The starting design was a nanobody that sat against a mostly helical face of a LuxR C-terminal-related transcriptional regulator from Serratia, reaching it through CDR2 and CDR3. All structures and binding effects described here were computed, and none was measured.

Target sequence: MDRDHIKITERERDVLICLSFGMDLSNVASFLDIHRKTASYYKNSIMKRLGFRKTALLLEWLRTESARELIYYN

Starting nanobody: QVQLVETGGGLVQTGGSLRLSCKASGRTSSLNSMGWFRQAPGKERDFVAKIVLRISLTTYADSVKGRFTISRDNASNMVYLLMNNLKPEDTAVYYCAASRKVSLLDTSASVFNYWGQGTQVTVSS

The two are predicted to dock like this:
Amino acid sequence: MDRDHIKITERERDVLICLSFGMDLSNVASFLDIHRKTASYYKNSIMKRLGFRKTALLLEWLRTESARELIYYN
Amino acid sequence: QVQLVETGGGLVQTGGSLRLSCKASGRTSSLNSMGWFRQAPGKERDFVAKIVLRISLTTYADSVKGRFTISRDNASNMVYLLMNNLKPEDTAVYYCAASRKVSLLDTSASVFNYWGQGTQVTVSS
Repeated sequence: MDRDHIKITERERDVLICLSFGMDLSNVASFLDIHRKTASYYKNSIMKRLGFRKTALLLEWLRTESARELIYYN
Repeated sequence: QVQLVETGGGLVQTGGSLRLSCKASGRTSSLNSMGWFRQAPGKERDFVAKIVLRISLTTYADSVKGRFTISRDNASNMVYLLMNNLKPEDTAVYYCAASRKVSLLDTSASVFNYWGQGTQVTVSS
């Protein structure tokens, strides 16, 4: 899947950034000042759009240059 | 509830360097980010640089990227702007700004809750 053409929302991007810094969902929610269910919603929404079936796969992908380009240069 | 005081402005020649400092005081534990804006005569206030305090994520305006560095002191509420290779077009009043709002990449002035009084930077040719 060519992830370079996938659009992400500002809140999805914020969640991805927090996850890339090693935060769990509770820390993401606290840091972004949102409910934990909302943080989970954004994570699951972007995982579905990117084609990741498990959080571990998303976290591994977040270490790649492709992820950095989507988050910071899209 | 938060006060920002800038220091370090002044006159410098083209190609020179200057470091601005901003001290935050008051109820600073609620701050998410701090940054710098500048306003040249006859122009609108423009974004310069931002740092998200907890994770040190930095964002720069294209016009200063590679020349300016925003940083913070982990032990204090101090934020710095190191300005290298200064040009006459960098001449402006520089404002420290701070935000409680949790927006990691948004650089709009409207995101920022608190503002300093500004410090003049003048770059002579």

Residues are numbered sequentially along each chain, not by an antibody scheme. From the binder's CDR2, Arg54 lay against target Phe31, Ile55 against Phe21 and Phe31, and Leu57 against Ile17 and Tyr72. From CDR3, Val102 touched target Leu32, Leu104 sat among Asp14, Ile17, Phe31 and Leu32, and Leu105 met Arg13, Ile17 and Tyr72. Each round was built on the template, meaning the best design up to that point.

The first round tried Leu104Phe, putting an aromatic ring where the binder's leucine had touched target Asp14, Ile17, Phe31 and Leu32. The variant scored below the starting design and was dropped. It could not be placed on the target with confidence, so a poor fit of the larger, flatter side chain was only an inference.

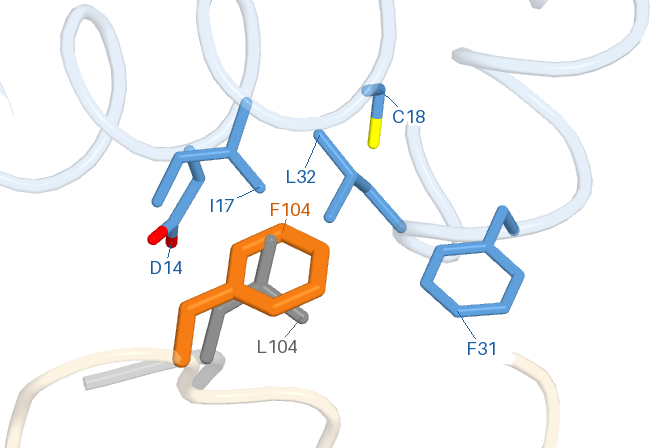
Leu104Phe, with the old side chain in gray, the new one in orange, and target Asp14, Ile17, Cys18, Phe31 and Leu32 in blue. Throughout, dashed lines are the polar contacts of just the one model drawn; the discussion ignores those that don't recur across predictions.

Next, Leu57Ala shortened the CDR2 side chain that rested on target Ile17 and Tyr72. This was predicted to be severely damaging, and the leucine stayed. No reliable binding arrangement emerged, probably because a lone methyl group could not cover the nonpolar surface that leucine had buried.

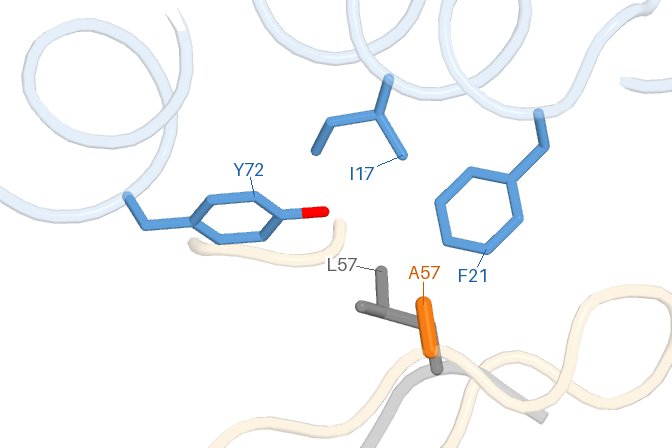
Leu57Ala beside target Ile17, Phe21 and Tyr72.

In round three, Val102Pro replaced the binder residue that leaned on target Leu32. The substitution was predicted to be tolerated, with no real gain, so the template was unchanged. Proline kept the contact with Leu32, which suggested that another compact nonpolar residue could do the same job and that the loop could accommodate its restricted backbone.

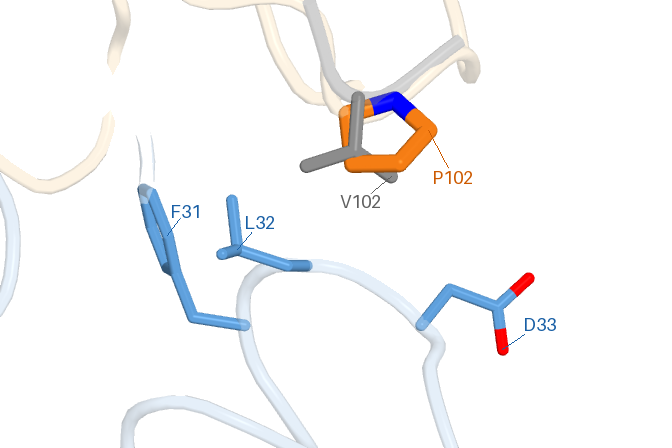
Val102Pro with target Phe31, Leu32 and Asp33.

Round four, Asn32Phe/Ser103Lys, changed a residue in CDR1 and another in CDR3, neither of which had held a consistent contact with the target. The modelled interaction got much stronger, and this variant became the template. Binder Phe32 now lay against target Phe31, Lys103 formed a salt bridge with target Glu10, and the unchanged Leu57 picked up target Phe21. Both the aromatic contact and the charge pair were plausible sources of the gain, but this round could not apportion it.

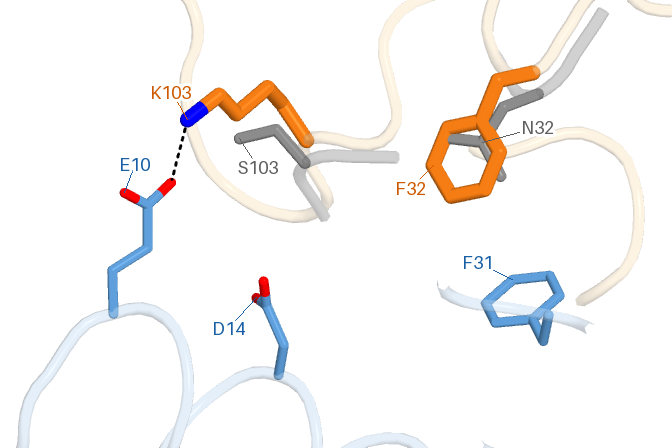
Asn32Phe/Ser103Lys with target Glu10, Asp14 and Phe31.

On that template, Arg54Tyr altered another of the binder residues touching target Phe31. The calculation disfavored it, and arginine was retained. Tyrosine still reached Phe31, so the contacts did not explain the loss.

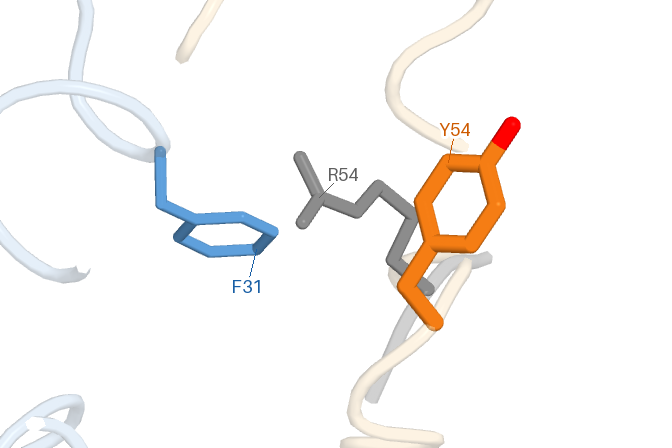
Arg54Tyr next to target Phe31.

Leu105Gly, in round six, removed the side chain that lay across target Arg13, Ile17 and Tyr72. It was expected to reduce affinity sharply and was not kept. The variant had no dependable placement on the target. Glycine offers almost nothing to bury and makes a loop more flexible, and either effect could have contributed.

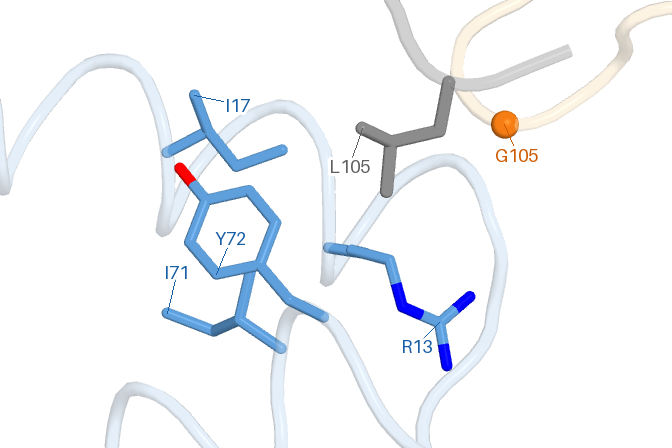
Leu105Gly, overlaid on the template's pose, with target Arg13, Ile17, Ile71 and Tyr72.

Round seven brought Val52Ser/Leu57Lys into CDR2, where Val52 had only grazed target Phe31 and Leu57 now rested on Phe21 and Tyr72. The pair scored far below the template and was discarded. No convincing complex was obtained. The cost of pressing a charged lysine against aromatic surface was a likely cause, although a contribution from the serine could not be excluded.

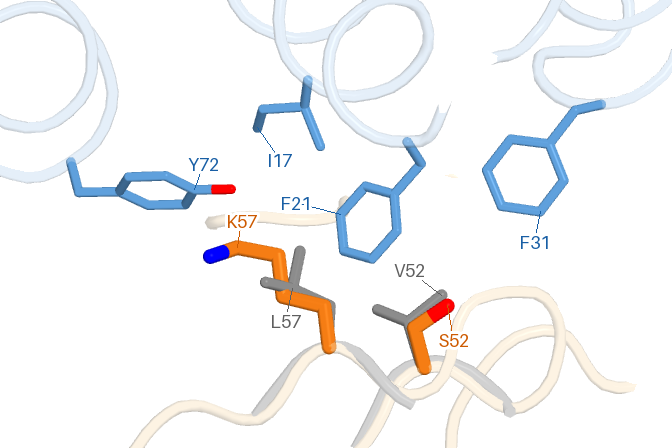
Val52Ser/Leu57Lys, superimposed on the template's pose, with target Ile17, Phe21, Phe31 and Tyr72.

The eighth round tested Leu104Tyr, at a leucine that in this template contacted target Asp14, Ile17 and Phe31. The modelled interaction became much weaker, so leucine remained. As with phenylalanine earlier, the binder's position was uncertain. An aromatic ring again seemed ill suited to the site, and tyrosine also carried a hydroxyl that would need a partner if buried.

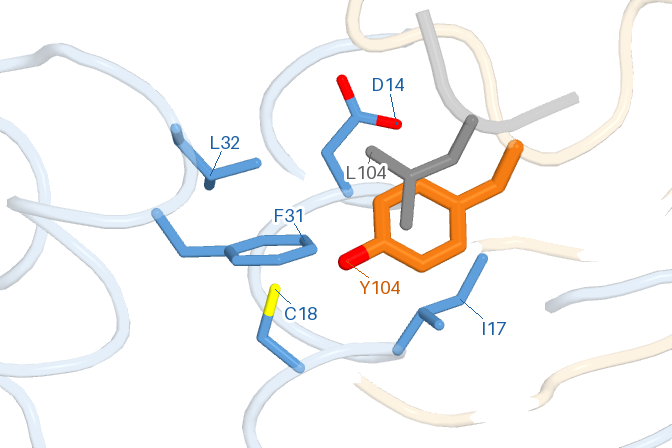
Leu104Tyr among target Asp14, Ile17, Cys18, Phe31 and Leu32.

Phe32Leu then exchanged the binder's CDR1 ring, which lay on target Phe31, for an aliphatic side chain. The calculation strongly disfavored the change, and Phe32 stayed. Leucine made no lasting contact with the target, presumably lacking the reach and broad face of the ring. Because Lys103 was still present, this round showed that Phe32 mattered to the prediction in its own right, while leaving the lysine's share unknown.

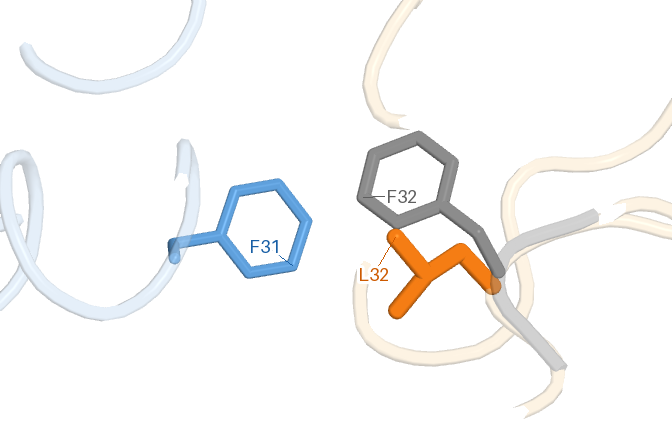
Binder Phe32Leu beside target Phe31.

In round ten, Leu57Phe enlarged the binder residue touching target Phe21 and Tyr72. It was predicted to be highly damaging and went no further. There was no trustworthy arrangement to inspect. With alanine also faring badly, as had lysine in a pair, the site appeared to need a nonpolar side chain of about leucine's size and shape, even though its neighbors were aromatic.

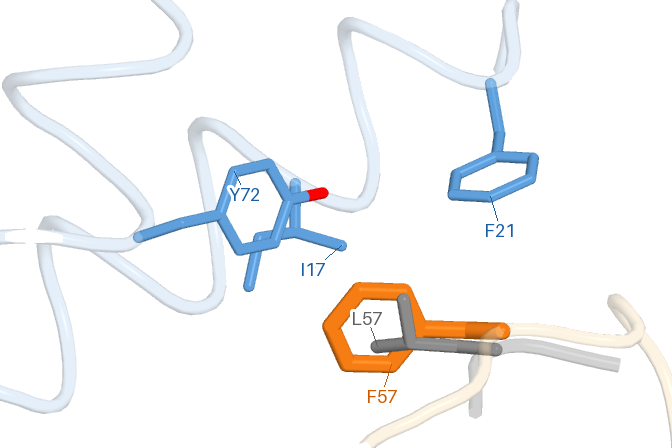
Leu57Phe with target Ile17, Phe21 and Tyr72.

Round eleven combined Val102Tyr/Leu105Met in CDR3, where the valine had touched target Leu32 and the leucine Arg13, Ile17 and Tyr72. This variant scored below the template and was set aside. Tyr102 lay against target Leu32 and Asp33 and made a backbone hydrogen bond to Arg11. Met105 kept the leucine's partners, and binder Leu57 regained target Ile17. These contacts did not account for the decline, which could not be assigned to either substitution alone.

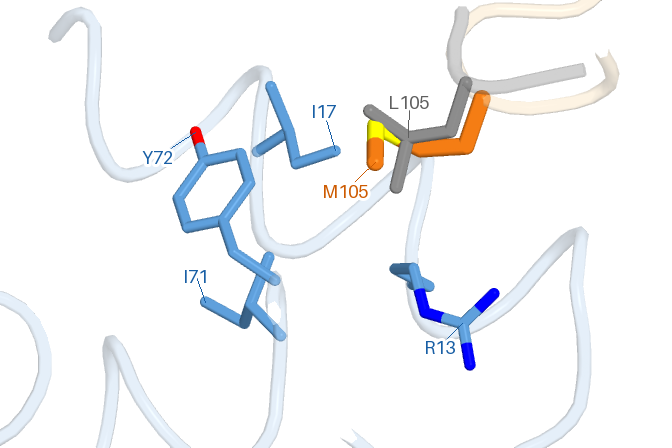
The Leu105Met substitution with target Arg13, Ile17, Ile71 and Tyr72.

Leu104Phe returned in round twelve, now alongside Phe32 and Lys103, replacing the leucine that touched target Asp14, Ile17 and Phe31. It was expected to reduce affinity greatly, and the template stood. This time the ring could be located: it kept those partners and also reached target Cys18 and Leu32. Touching more of the target evidently did not mean fitting it better, perhaps because the ring crowded the site.

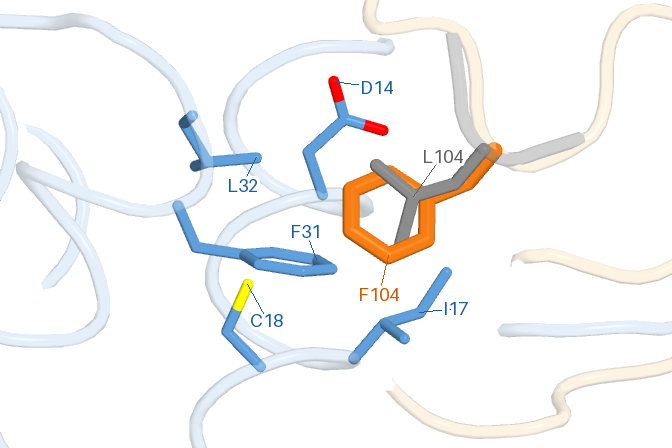
Leu104Phe surrounded by target Asp14, Ile17, Cys18, Phe31 and Leu32.

Round thirteen made Leu104Ile at the same spot against target Asp14, Ile17 and Phe31. The calculation favored it, and it was carried into the template. Isoleucine touched the same residues, so the contacts alone gave no explanation. It has leucine's volume but branches closer to the backbone, which may have matched the surface better or steadied the loop without the bulk of a ring.

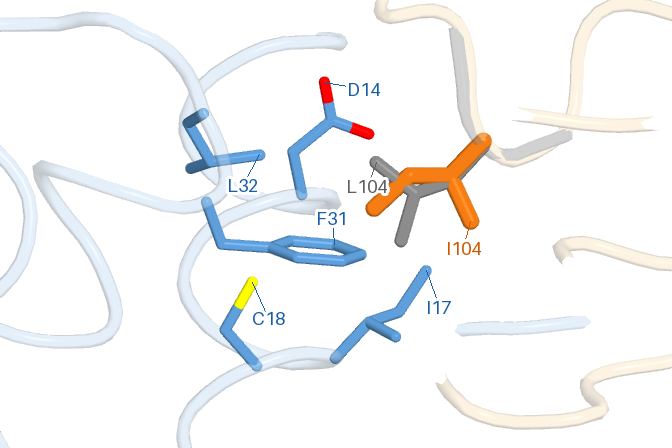
Leu104Ile among target Asp14, Ile17, Cys18, Phe31 and Leu32.

Val102Thr followed, swapping a methyl for a hydroxyl in the binder residue resting on target Leu32. This was predicted to be advantageous and gave the next template. Thr102 still lay against Leu32, but it also hydrogen bonded to that residue's backbone and engaged target Arg11 through both side-chain and backbone hydrogen bonds. Nearby, Ile104 traded target Phe31 for Leu32. Threonine probably helped by keeping valine's compact shape while satisfying polar groups beside the hydrophobic patch.

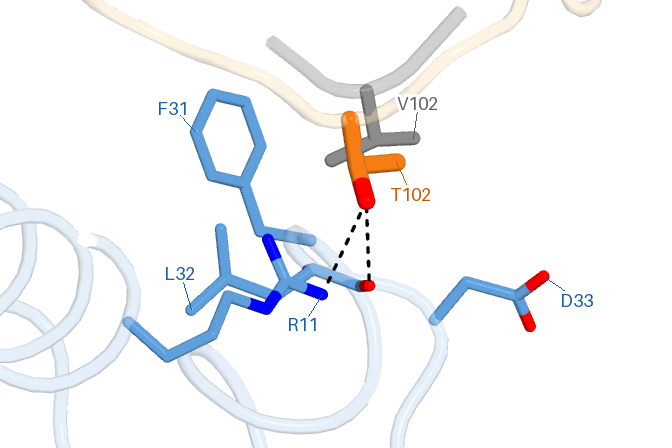
Val102Thr with target Arg11, Phe31, Leu32 and Asp33.

In round fifteen, Thr102Ile/Leu105Gln replaced both the threonine bonded to target Arg11 and Leu32 and the leucine lying on Arg13, Ile17 and Tyr72. The modelled interaction got far weaker, and neither substitution was kept. The complex could not be modelled reliably. Isoleucine lacked the hydrogen-bonding hydroxyl, while glutamine brought an amide to largely nonpolar surface, so either or both could have been responsible.

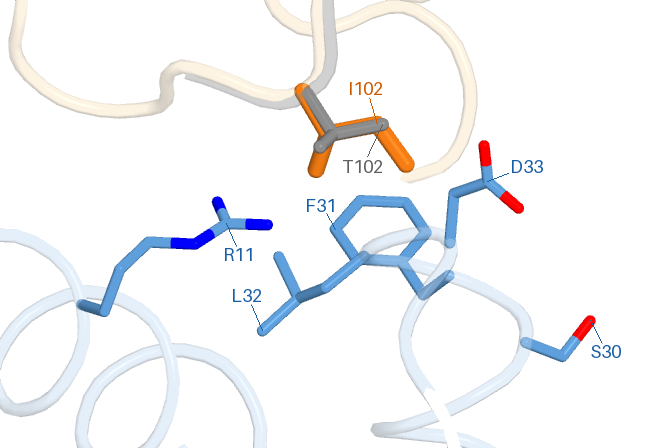
The Thr102Ile substitution, overlaid on the template's pose, with target Arg11, Ser30, Phe31, Leu32 and Asp33.

Ile55Leu moved the branch point of the CDR2 side chain touching target Phe21 and Phe31. It scored about level with the template, which kept its isoleucine. Leucine contacted the same rings, suggesting that this site was not particular about branching. Elsewhere, Ile104 gained a backbone hydrogen bond to target Asp14, binder Asp106 came against target Glu10, and Lys103 lost its salt bridge to that glutamate, all with little net predicted effect.

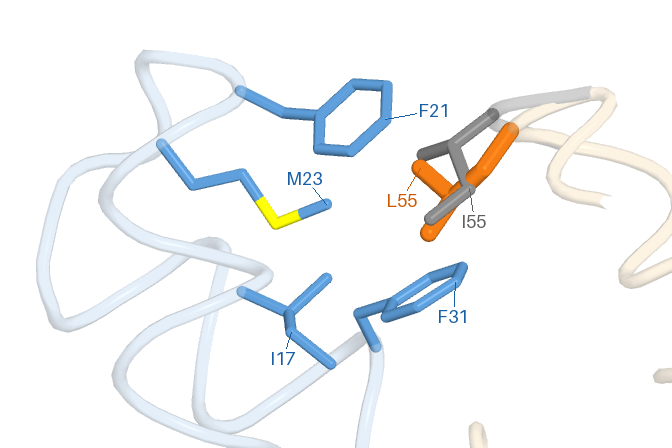
Ile55Leu near target Ile17, Phe21, Met23 and Phe31.

Round seventeen tried Ile55Leu/Ser56Gly, changing the isoleucine on target Phe21 and Phe31 together with a neighboring serine that had no persistent target contact. The pair was predicted to be tolerated but offered no advantage, and it was not adopted. Leu55 again met both rings and Gly56 found no regular partner, consistent with position 56 contributing little directly.

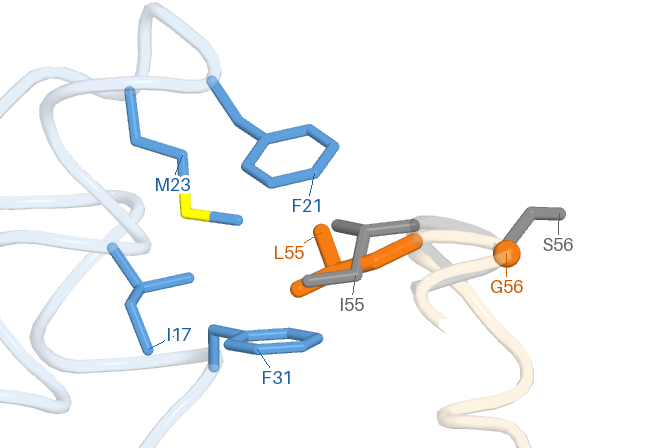
Ile55Leu/Ser56Gly with target Ile17, Phe21, Met23 and Phe31.

The best design overall was therefore the template from round fourteen, carrying Asn32Phe/Val102Thr/Ser103Lys/Leu104Ile. It scored far above the starting nanobody, and its interface was predicted with confidence.

Final nanobody: QVQLVETGGGLVQTGGSLRLSCKASGRTSSLFSMGWFRQAPGKERDFVAKIVLRISLTTYADSVKGRFTISRDNASNMVYLLMNNLKPEDTAVYYCAASRKTKILDTSASVFNYWGQGTQVTVSS

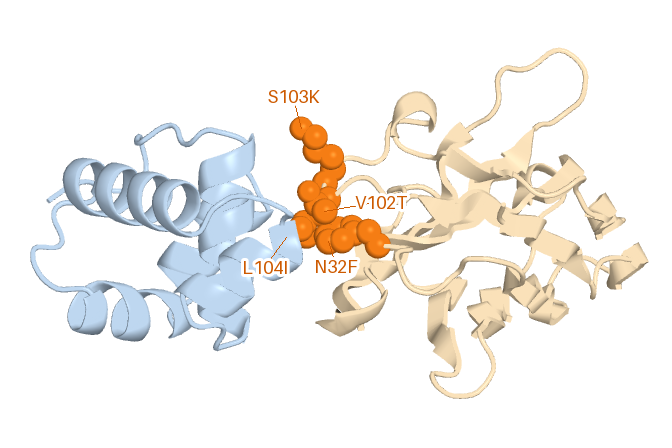
The whole final complex, with the target in pale blue, the binder in pale orange and the side chains that differ from the start as orange spheres.

Taken together, the predictions favored a binder that covered the target's hydrophobic patch of Ile17, Phe21, Phe31, Leu32 and Tyr72 mainly with medium-sized aliphatic side chains. Binder positions 57, 104 and 105 appeared to carry this core, with leucine preferred at 57 and 105 and isoleucine at 104, while position 55 accepted either. Against target Phe31, the calculation preferred phenylalanine to leucine at binder position 32, and arginine to tyrosine at 54. At the polar edge it favored threonine at 102, small enough to replace valine and able to hydrogen bond to target Arg11 and the backbone of Leu32. Lysine at 103 complemented target Glu10, although its benefit was never isolated, and binder Asp106 remained close to that same glutamate as an untested pairing of like charges.

The predictions argued against aromatic rings at binder positions 57 and 104, against cutting back the leucines at 57 and 105, and against giving up the ring at 32. Charged or polar residues at 57 and 105 also looked worth avoiding, though that evidence came only from paired substitutions. What this target appeared to reward was a close aliphatic fit in the center, an aromatic partner for its Phe31, and polar groups placed at the rim where it could answer them.